A phenylalanine on a loop, its ring available to a partner, was the most distinctive feature of the site on this bacterial Rieske domain-containing protein. The starting design, a 64-residue minibinder, reached it with both a strand and a helix. Every structure and outcome described here came from a computer model, and none was tested at the bench.

Target sequence: MKFLCDINALQNDSVVCAIGFSKNAKQYIVISQGKRIFVYRNRCPHLNKTLNPQDQQLLDLHNNFIFCANHSALFTIDQGLCIKGPCTGQYLQKVASKVVGQQLLIDS

Starting binder: GEPVVVQMPVPEDPSLSDEEQEEKARKNLLEFLEDEKDEYEIYKVIAKKKKGIYRYIFYLRPIN

Modelled complex:
Amino acid sequence: MKFLCDINALQNDSVVCAIGFSKNAKQYIVISQGKRIFVYRNRCPHLNKTLNPQDQQLLDLHNNFIFCANHSALFTIDQGLCIKGPCTGQYLQKVASKVVGQQLLIDS
Amino acid sequence: GEPVVVQMPVPEDPSLSDEEQEEKARKNLLEFLEDEKDEYEIYKVIAKKKKGIYRYIFYLRPIN
């Protein structure tokens, strides 16, 4: 597993971060909510683009869904399931993660 | 082409200077890059601070 970030950067509830390269499928979305951590690749299932190409917010106004700015798609936080938009029924690519000490590690 | 960019969040440490805070982010970047760290040089760094968290945006270019 490889290092992704310091978990102290995730200490607020409903925190979302885009981490990694802007391309090459090596950018990740990390969501910390309700003491749970969810990690997905930052790639829209419909487009070969990040969800936030102009550094837009990755959560909707109410912090209930992951938001794709390309076409206003909504994904569930806990499953990465698209529930609104052209990719309805498709999933974000989940990334296995583990906390070791102060580090969030991913299986890349 | 488009710039190669890597983003890295780091918690703010009020005991650190701005230079020390950025160095912490650079160390985290190198750990994230692993074997790729020697393929790039950093030519621009932007730090955005929000609610006790720094988000560093590193601009990379290939080393020839």

That ring was the target's Phe21. The binder's first strand paired with the backbone of target Gly20 and Ser22, its helix lay across Phe3 and Phe21, and salt bridges reached Lys26 and Asp55. Swaps always refer to the binder, and each mutant was compared with the parent sequence, the best design up to that point.

The first mutant combined F32Y and I53E, and its predicted affinity was far lower. In the parent sequence, the helix residue Phe32 packed against target Lys2, Phe3, Leu4, Gly20, Phe21 and Tyr28, while Ile53, on the third strand, touched target Ala9. The mutant could not be placed with confidence. Either a hydroxyl in that largely greasy pocket or a charge beside Ala9 could have been responsible.

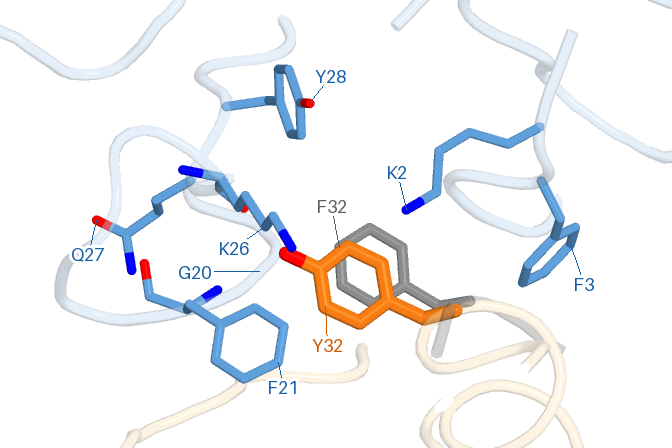
F32Y laid onto the parent's pose near target Phe3, Phe21 and Tyr28, with the old side chain gray, the new one orange and target residues blue. These views use one predicted model apiece and draw its polar contacts as dashes; the text goes by what most predictions agree on, which may be fewer bonds.

E31R with Y40F was predicted to be tolerated, with no real gain. On the helix, Arg31 kept the glutamate's packing on target Phe3 and its hydrogen bond to Gln103, and added a salt bridge to Asp6. On the second strand, Tyr40 had only grazed target Phe21, and Phe40 made no lasting contact. Binder Met8 also lost touch with target Cys5. Gains and losses may have cancelled, and the parent sequence stayed.

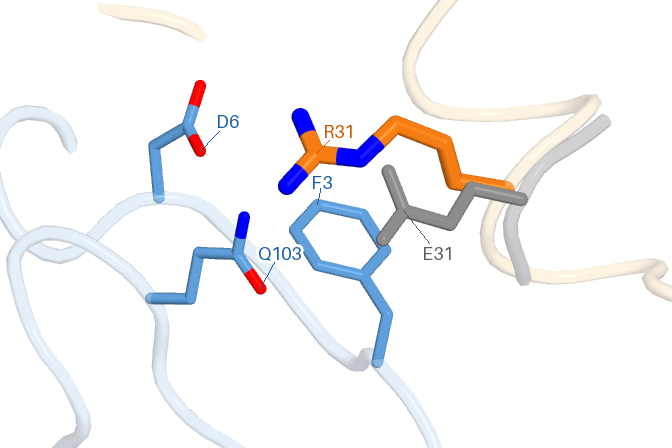
E31R beside target Phe3, Asp6 and Gln103.

E36S was predicted to be severely damaging. Glu36, in the loop after the helix, had formed a salt bridge with target Lys26, and the mutant had no reliable pose. Serine is short and uncharged, so the likely cost was that pairing.

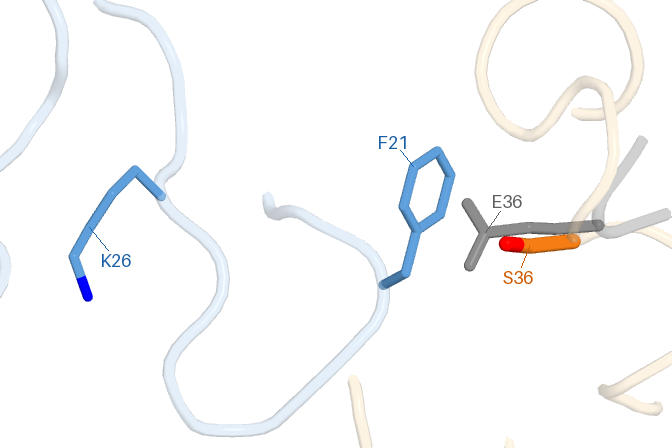
E36S with target Phe21 and Lys26.

F32L ranked far lower. The model no longer settled on a binding arrangement, even though leucine is hydrophobic too. The pocket between target Phe3, Phe21 and Tyr28 seemed to need the broad, flat face of a ring, which a smaller branched side chain cannot supply.

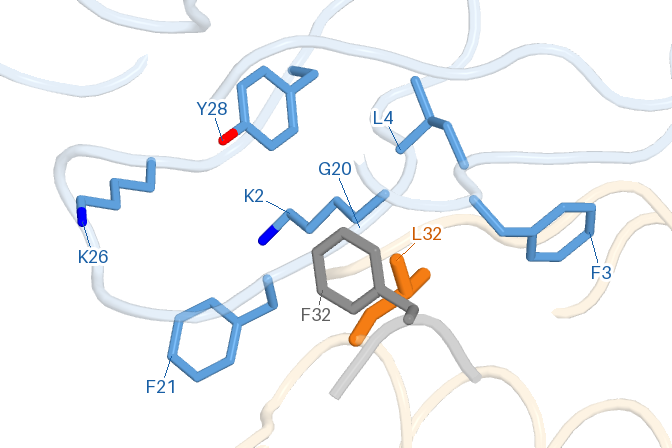
F32L among target Lys2, Phe3, Leu4, Phe21 and Tyr28.

Predicted affinity was also much lower for N28H. Asn28 sat one helical turn before Phe32 and rested on target Phe3. With histidine there, the docking was uncertain, perhaps because the bulkier ring crowded the space where the helix met the target.

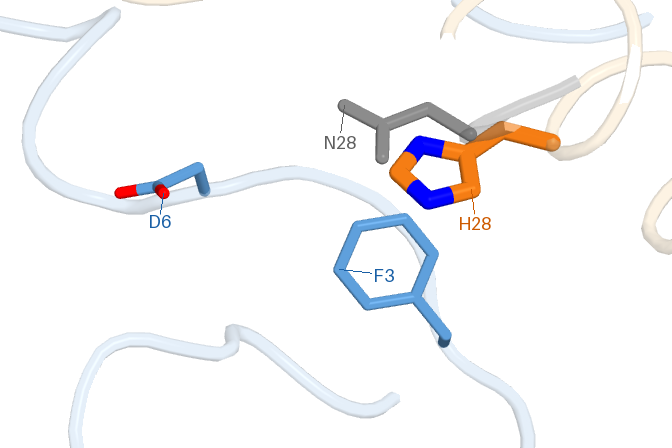
N28H next to target Phe3 and Asp6.

V5S together with E31L was predicted to improve binding. Ser5 kept the first strand's backbone pairing with target Ser22, and its backbone made a further hydrogen bond to that residue. Leu31 gave up the hydrogen bond to target Gln103 but still packed on Phe3, a natural partner for a nonpolar side chain. Elsewhere, binder Lys51 gained a backbone hydrogen bond to target Asn12, and Met8 lost Cys5. The credit could not be divided between the swaps, and both were carried into the new parent sequence.

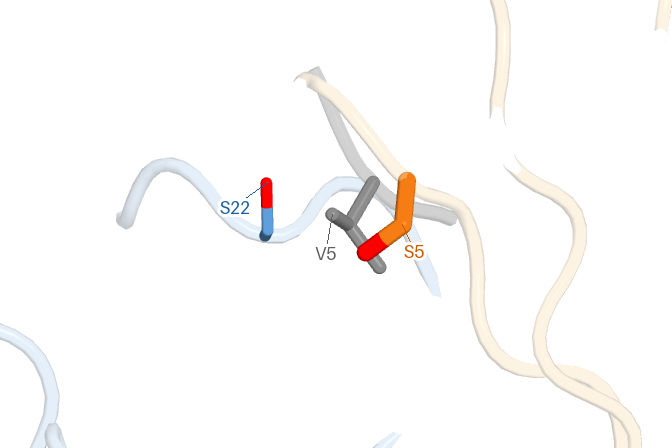
V5S alongside target Ser22.

M8R was predicted to impair binding severely. Met8, on the first strand, had lain against target Phe3 and Ile19, and the arginine mutant gave no trustworthy complex. A charged group probably fitted poorly between those hydrophobic side chains, where it would have had to shed water with little in return.

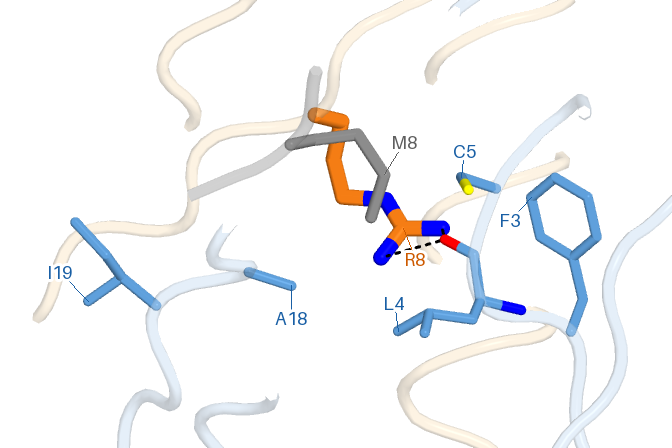
M8R near target Phe3, Leu4, Cys5 and Ile19.

Q7L left predicted affinity about level and was not kept. Leu7 lost the glutamine's packing on target Ala18 but preserved the backbone hydrogen bond with Gly20. Binder Ser5 gained a hydrogen bond to target Ser22, while Pro9 lost Cys5 and Lys48 lost its salt bridge to Asp55. This strand position appeared to contribute mainly through its backbone.

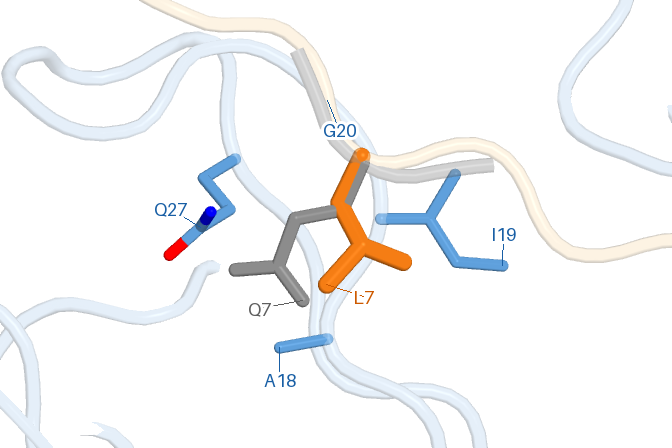
Q7L with target Ala18, Ile19, Gly20 and Gln27.

The mutant carrying E2G and L31P ranked far below the parent sequence. Glu2, near the binder's N-terminus, had formed a salt bridge with target Lys23, and Leu31 had covered Phe3. No dependable pose emerged. Glycine removed the charge, and proline, which lacks a backbone NH, tends to disrupt helices, so either swap was a plausible cause.

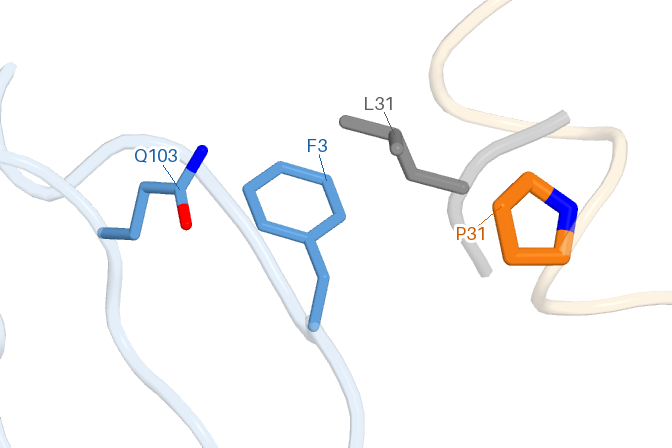
L31P beside target Phe3 and Gln103.

Pairing E36R with K50R was predicted to be highly damaging. Arg36 leaned on target Phe21 instead of bridging to Lys26, while position 50, on the second strand, only brushed target Gln57 with either side chain. Binder Met8 came away from target Phe3 and Ile19, and Lys51 lost its bond to Asn12. Although the swaps were not separated, the result agreed with E36S in suggesting that Lys26 favored an acidic partner.

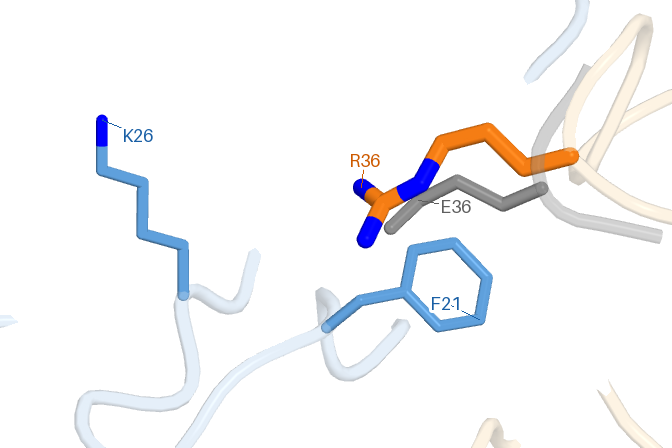
E36R near target Phe21 and Lys26.

F32I ranked lower than the parent sequence. Where phenylalanine had filled the pocket and hydrogen-bonded through its backbone to target Lys2, isoleucine merely skimmed Phe3, Leu4, Gly20 and Phe21. Binder Met8 also lost its packing on Phe3 and Ile19. As with leucine, being hydrophobic was apparently not enough without the ring's size and shape.

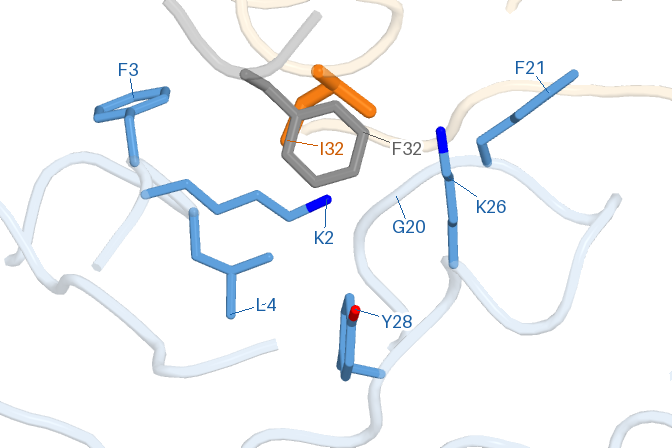
F32I among target Phe3, Leu4, Gly20, Phe21 and Tyr28.

With Y40R, predicted affinity was far lower. In this parent sequence Tyr40 packed on target Phe21, and the mutant's position on the target was unresolved. Arginine replaced an aromatic neighbor for that ring and may have brought a positive charge too close to target Lys26. The earlier tolerance of Y40F, albeit alongside another swap, fitted a preference for a ring here.

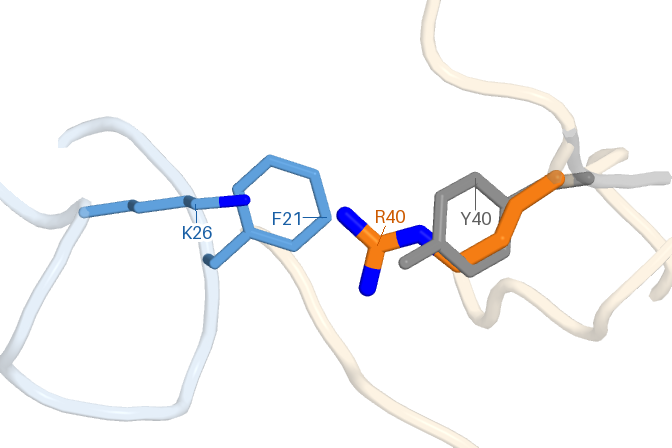
Y40R laid onto the parent's pose, with target Phe21 and Lys26.

V10A plus L33Q was predicted to impair binding greatly. Val10, in a loop, had made only glancing contact with target Ala9, whereas the helix residue Leu33 packed on Phe21. The model found no convincing placement. Putting a polar amide against Phe21 looked the likelier problem, but V10A could not be excluded.

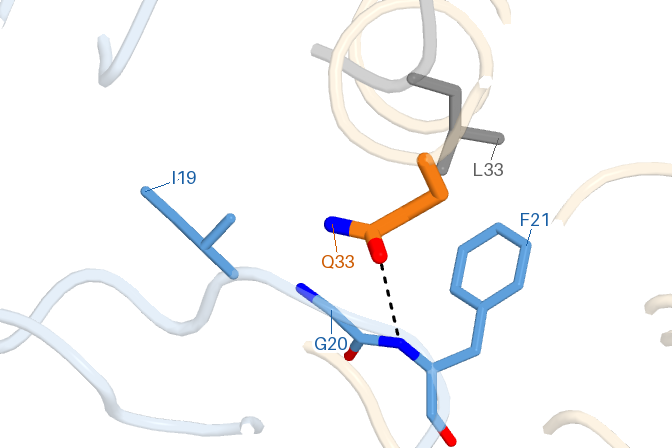
L33Q next to target Ile19, Gly20 and Phe21.

L31W and L33I, made together, ranked much lower. The two leucines flanked Phe32, with Leu31 on target Phe3 and Leu33 on Phe21, and replacing them left the pose in doubt. Both new side chains were hydrophobic, which pointed to shape: tryptophan is much bulkier, and isoleucine branches close to the backbone and suits a helix less well.

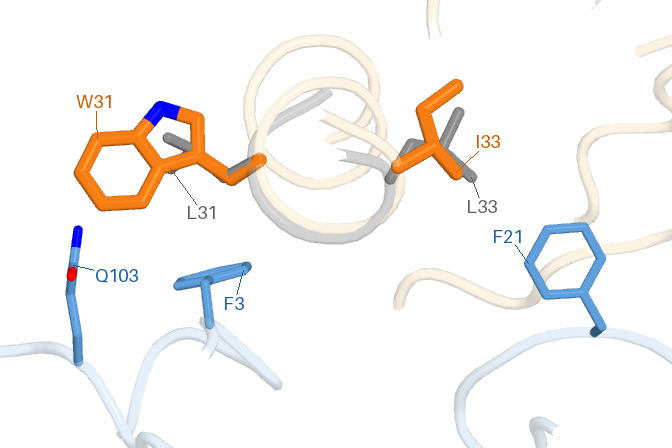
L31W and L33I laid onto the parent's pose, with target Phe3, Phe21 and Gln103.

M8I was predicted to be tolerated, though it did not displace the parent sequence. Ile8 held no steady contact with the target, giving up methionine's packing on Phe3 and Ile19, while binder Asn28 gained a hydrogen bond to target Asp6. That packing therefore seemed dispensable, which suggested that M8R had suffered from arginine's charge or length.

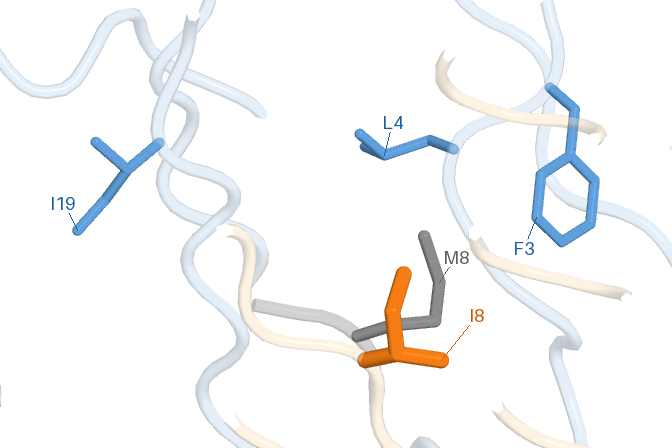
M8I near target Phe3, Leu4 and Ile19.

The combination of L33Y and E34Q was predicted to be very damaging. Leu33 had met target Phe21, and Glu34, just past the helix, had rested against Lys2. The mutant yielded no credible complex. Tyrosine may have been too large, or neutralizing an acid beside a lysine may have been costly; the pair could not distinguish these explanations.

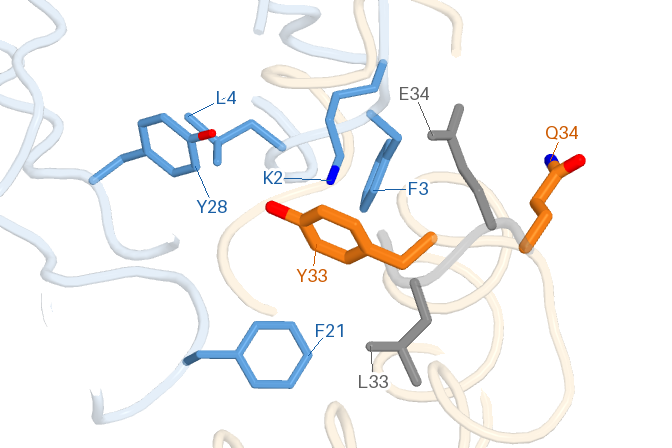
L33Y and E34Q laid onto the parent's pose, with target Lys2, Phe3 and Phe21.

For S5I, predicted affinity was lower. Ile5 retained the backbone pairing with target Ser22 but lost the additional hydrogen bond, and binder Tyr40 slipped off Phe21. Isoleucine resembles the original valine, so this hinted that a small polar residue suited the position and that V5S had contributed to the earlier gain.

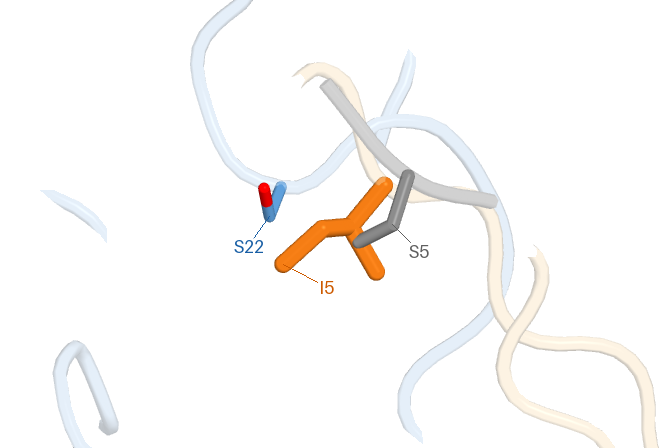
S5I alongside target Ser22.

F32K ranked far lower. Phenylalanine's close fit against target Phe3, Leu4 and Phe21 gave way to a complex the model could not define. Lysine offered no ring and would have carried a charge into a mostly nonpolar pocket next to the target's own Lys2, both likely drawbacks.

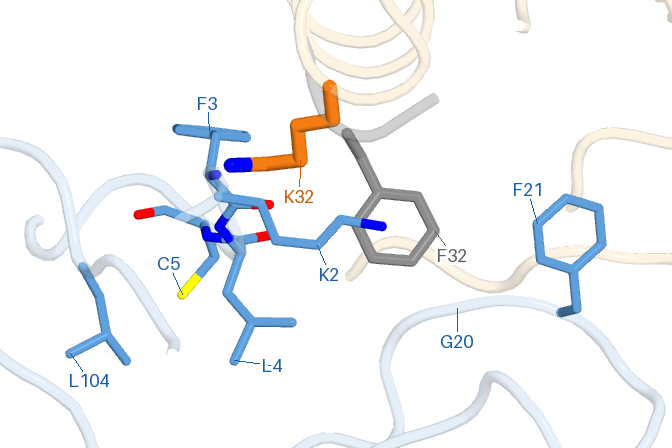
F32K among target Lys2, Phe3, Leu4, Gly20 and Phe21.

N28S was predicted to be advantageous and was kept. Ser28 packed on target Phe3 as asparagine had, and the contact changes lay elsewhere. Binder Glu2 gained a backbone hydrogen bond to target Lys23, and Lys50 formed a salt bridge and a hydrogen bond with Asp55 as Lys48 let go of it. Binder Met8 lost target Ile19, and Lys51 lost its bond to Asn12. Local contacts did not explain the gain, but given the histidine result, a smaller side chain may have let the helix sit more comfortably.

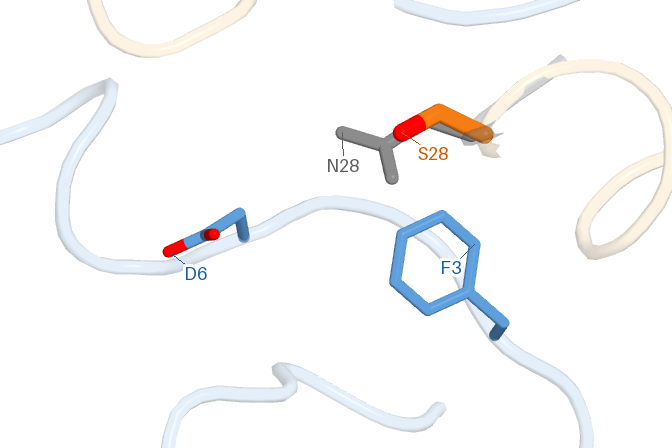
N28S next to target Phe3 and Asp6.

That mutant was the best design overall. Carrying V5S, N28S and E31L, it ranked far higher than the starting design, and its interface was predicted with confidence.

Final binder: GEPVSVQMPVPEDPSLSDEEQEEKARKSLLLFLEDEKDEYEIYKVIAKKKKGIYRYIFYLRPIN

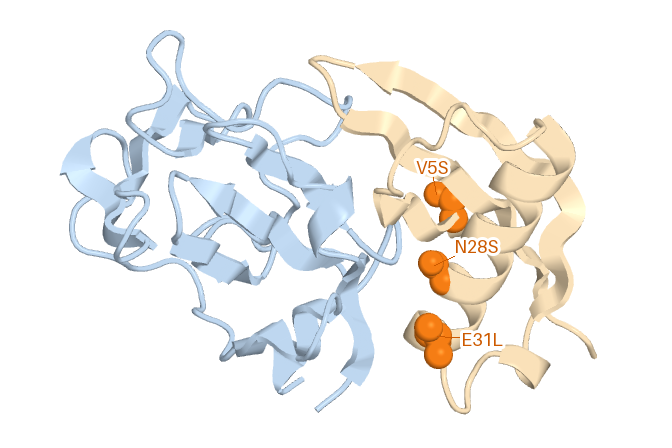
The final complex, with the target pale blue, the binder pale orange and the side chains that differ from the start as orange spheres.

Above all, the predictions favored phenylalanine at binder position 32, in the pocket lined by target Phe3, Leu4, Phe21 and Tyr28. Leucine, isoleucine and lysine all ranked lower there, as did a double mutant containing tyrosine. Around it, they favored a small residue at 28 and leucine at 31 against target Phe3, with Leu33 and an aromatic residue at 40 against Phe21. The evidence for both leucines came only from paired swaps.

Along the first strand, the predictions favored backbone pairing with target Gly20 and Ser22, and serine at position 5, with some freedom at positions 7 and 8. Binder Val4, Val6 and Pro9 supplied nonpolar packing but were never varied. At the edges, an acid at 36 was preferred opposite target Lys26, while binder Lys50 and Arg55 paired with target Asp55 in the final model. The changes to avoid were positive charge at 8, 32 or 40, a bulky ring at 28, loss of the acid at 36, and probably proline in the helix.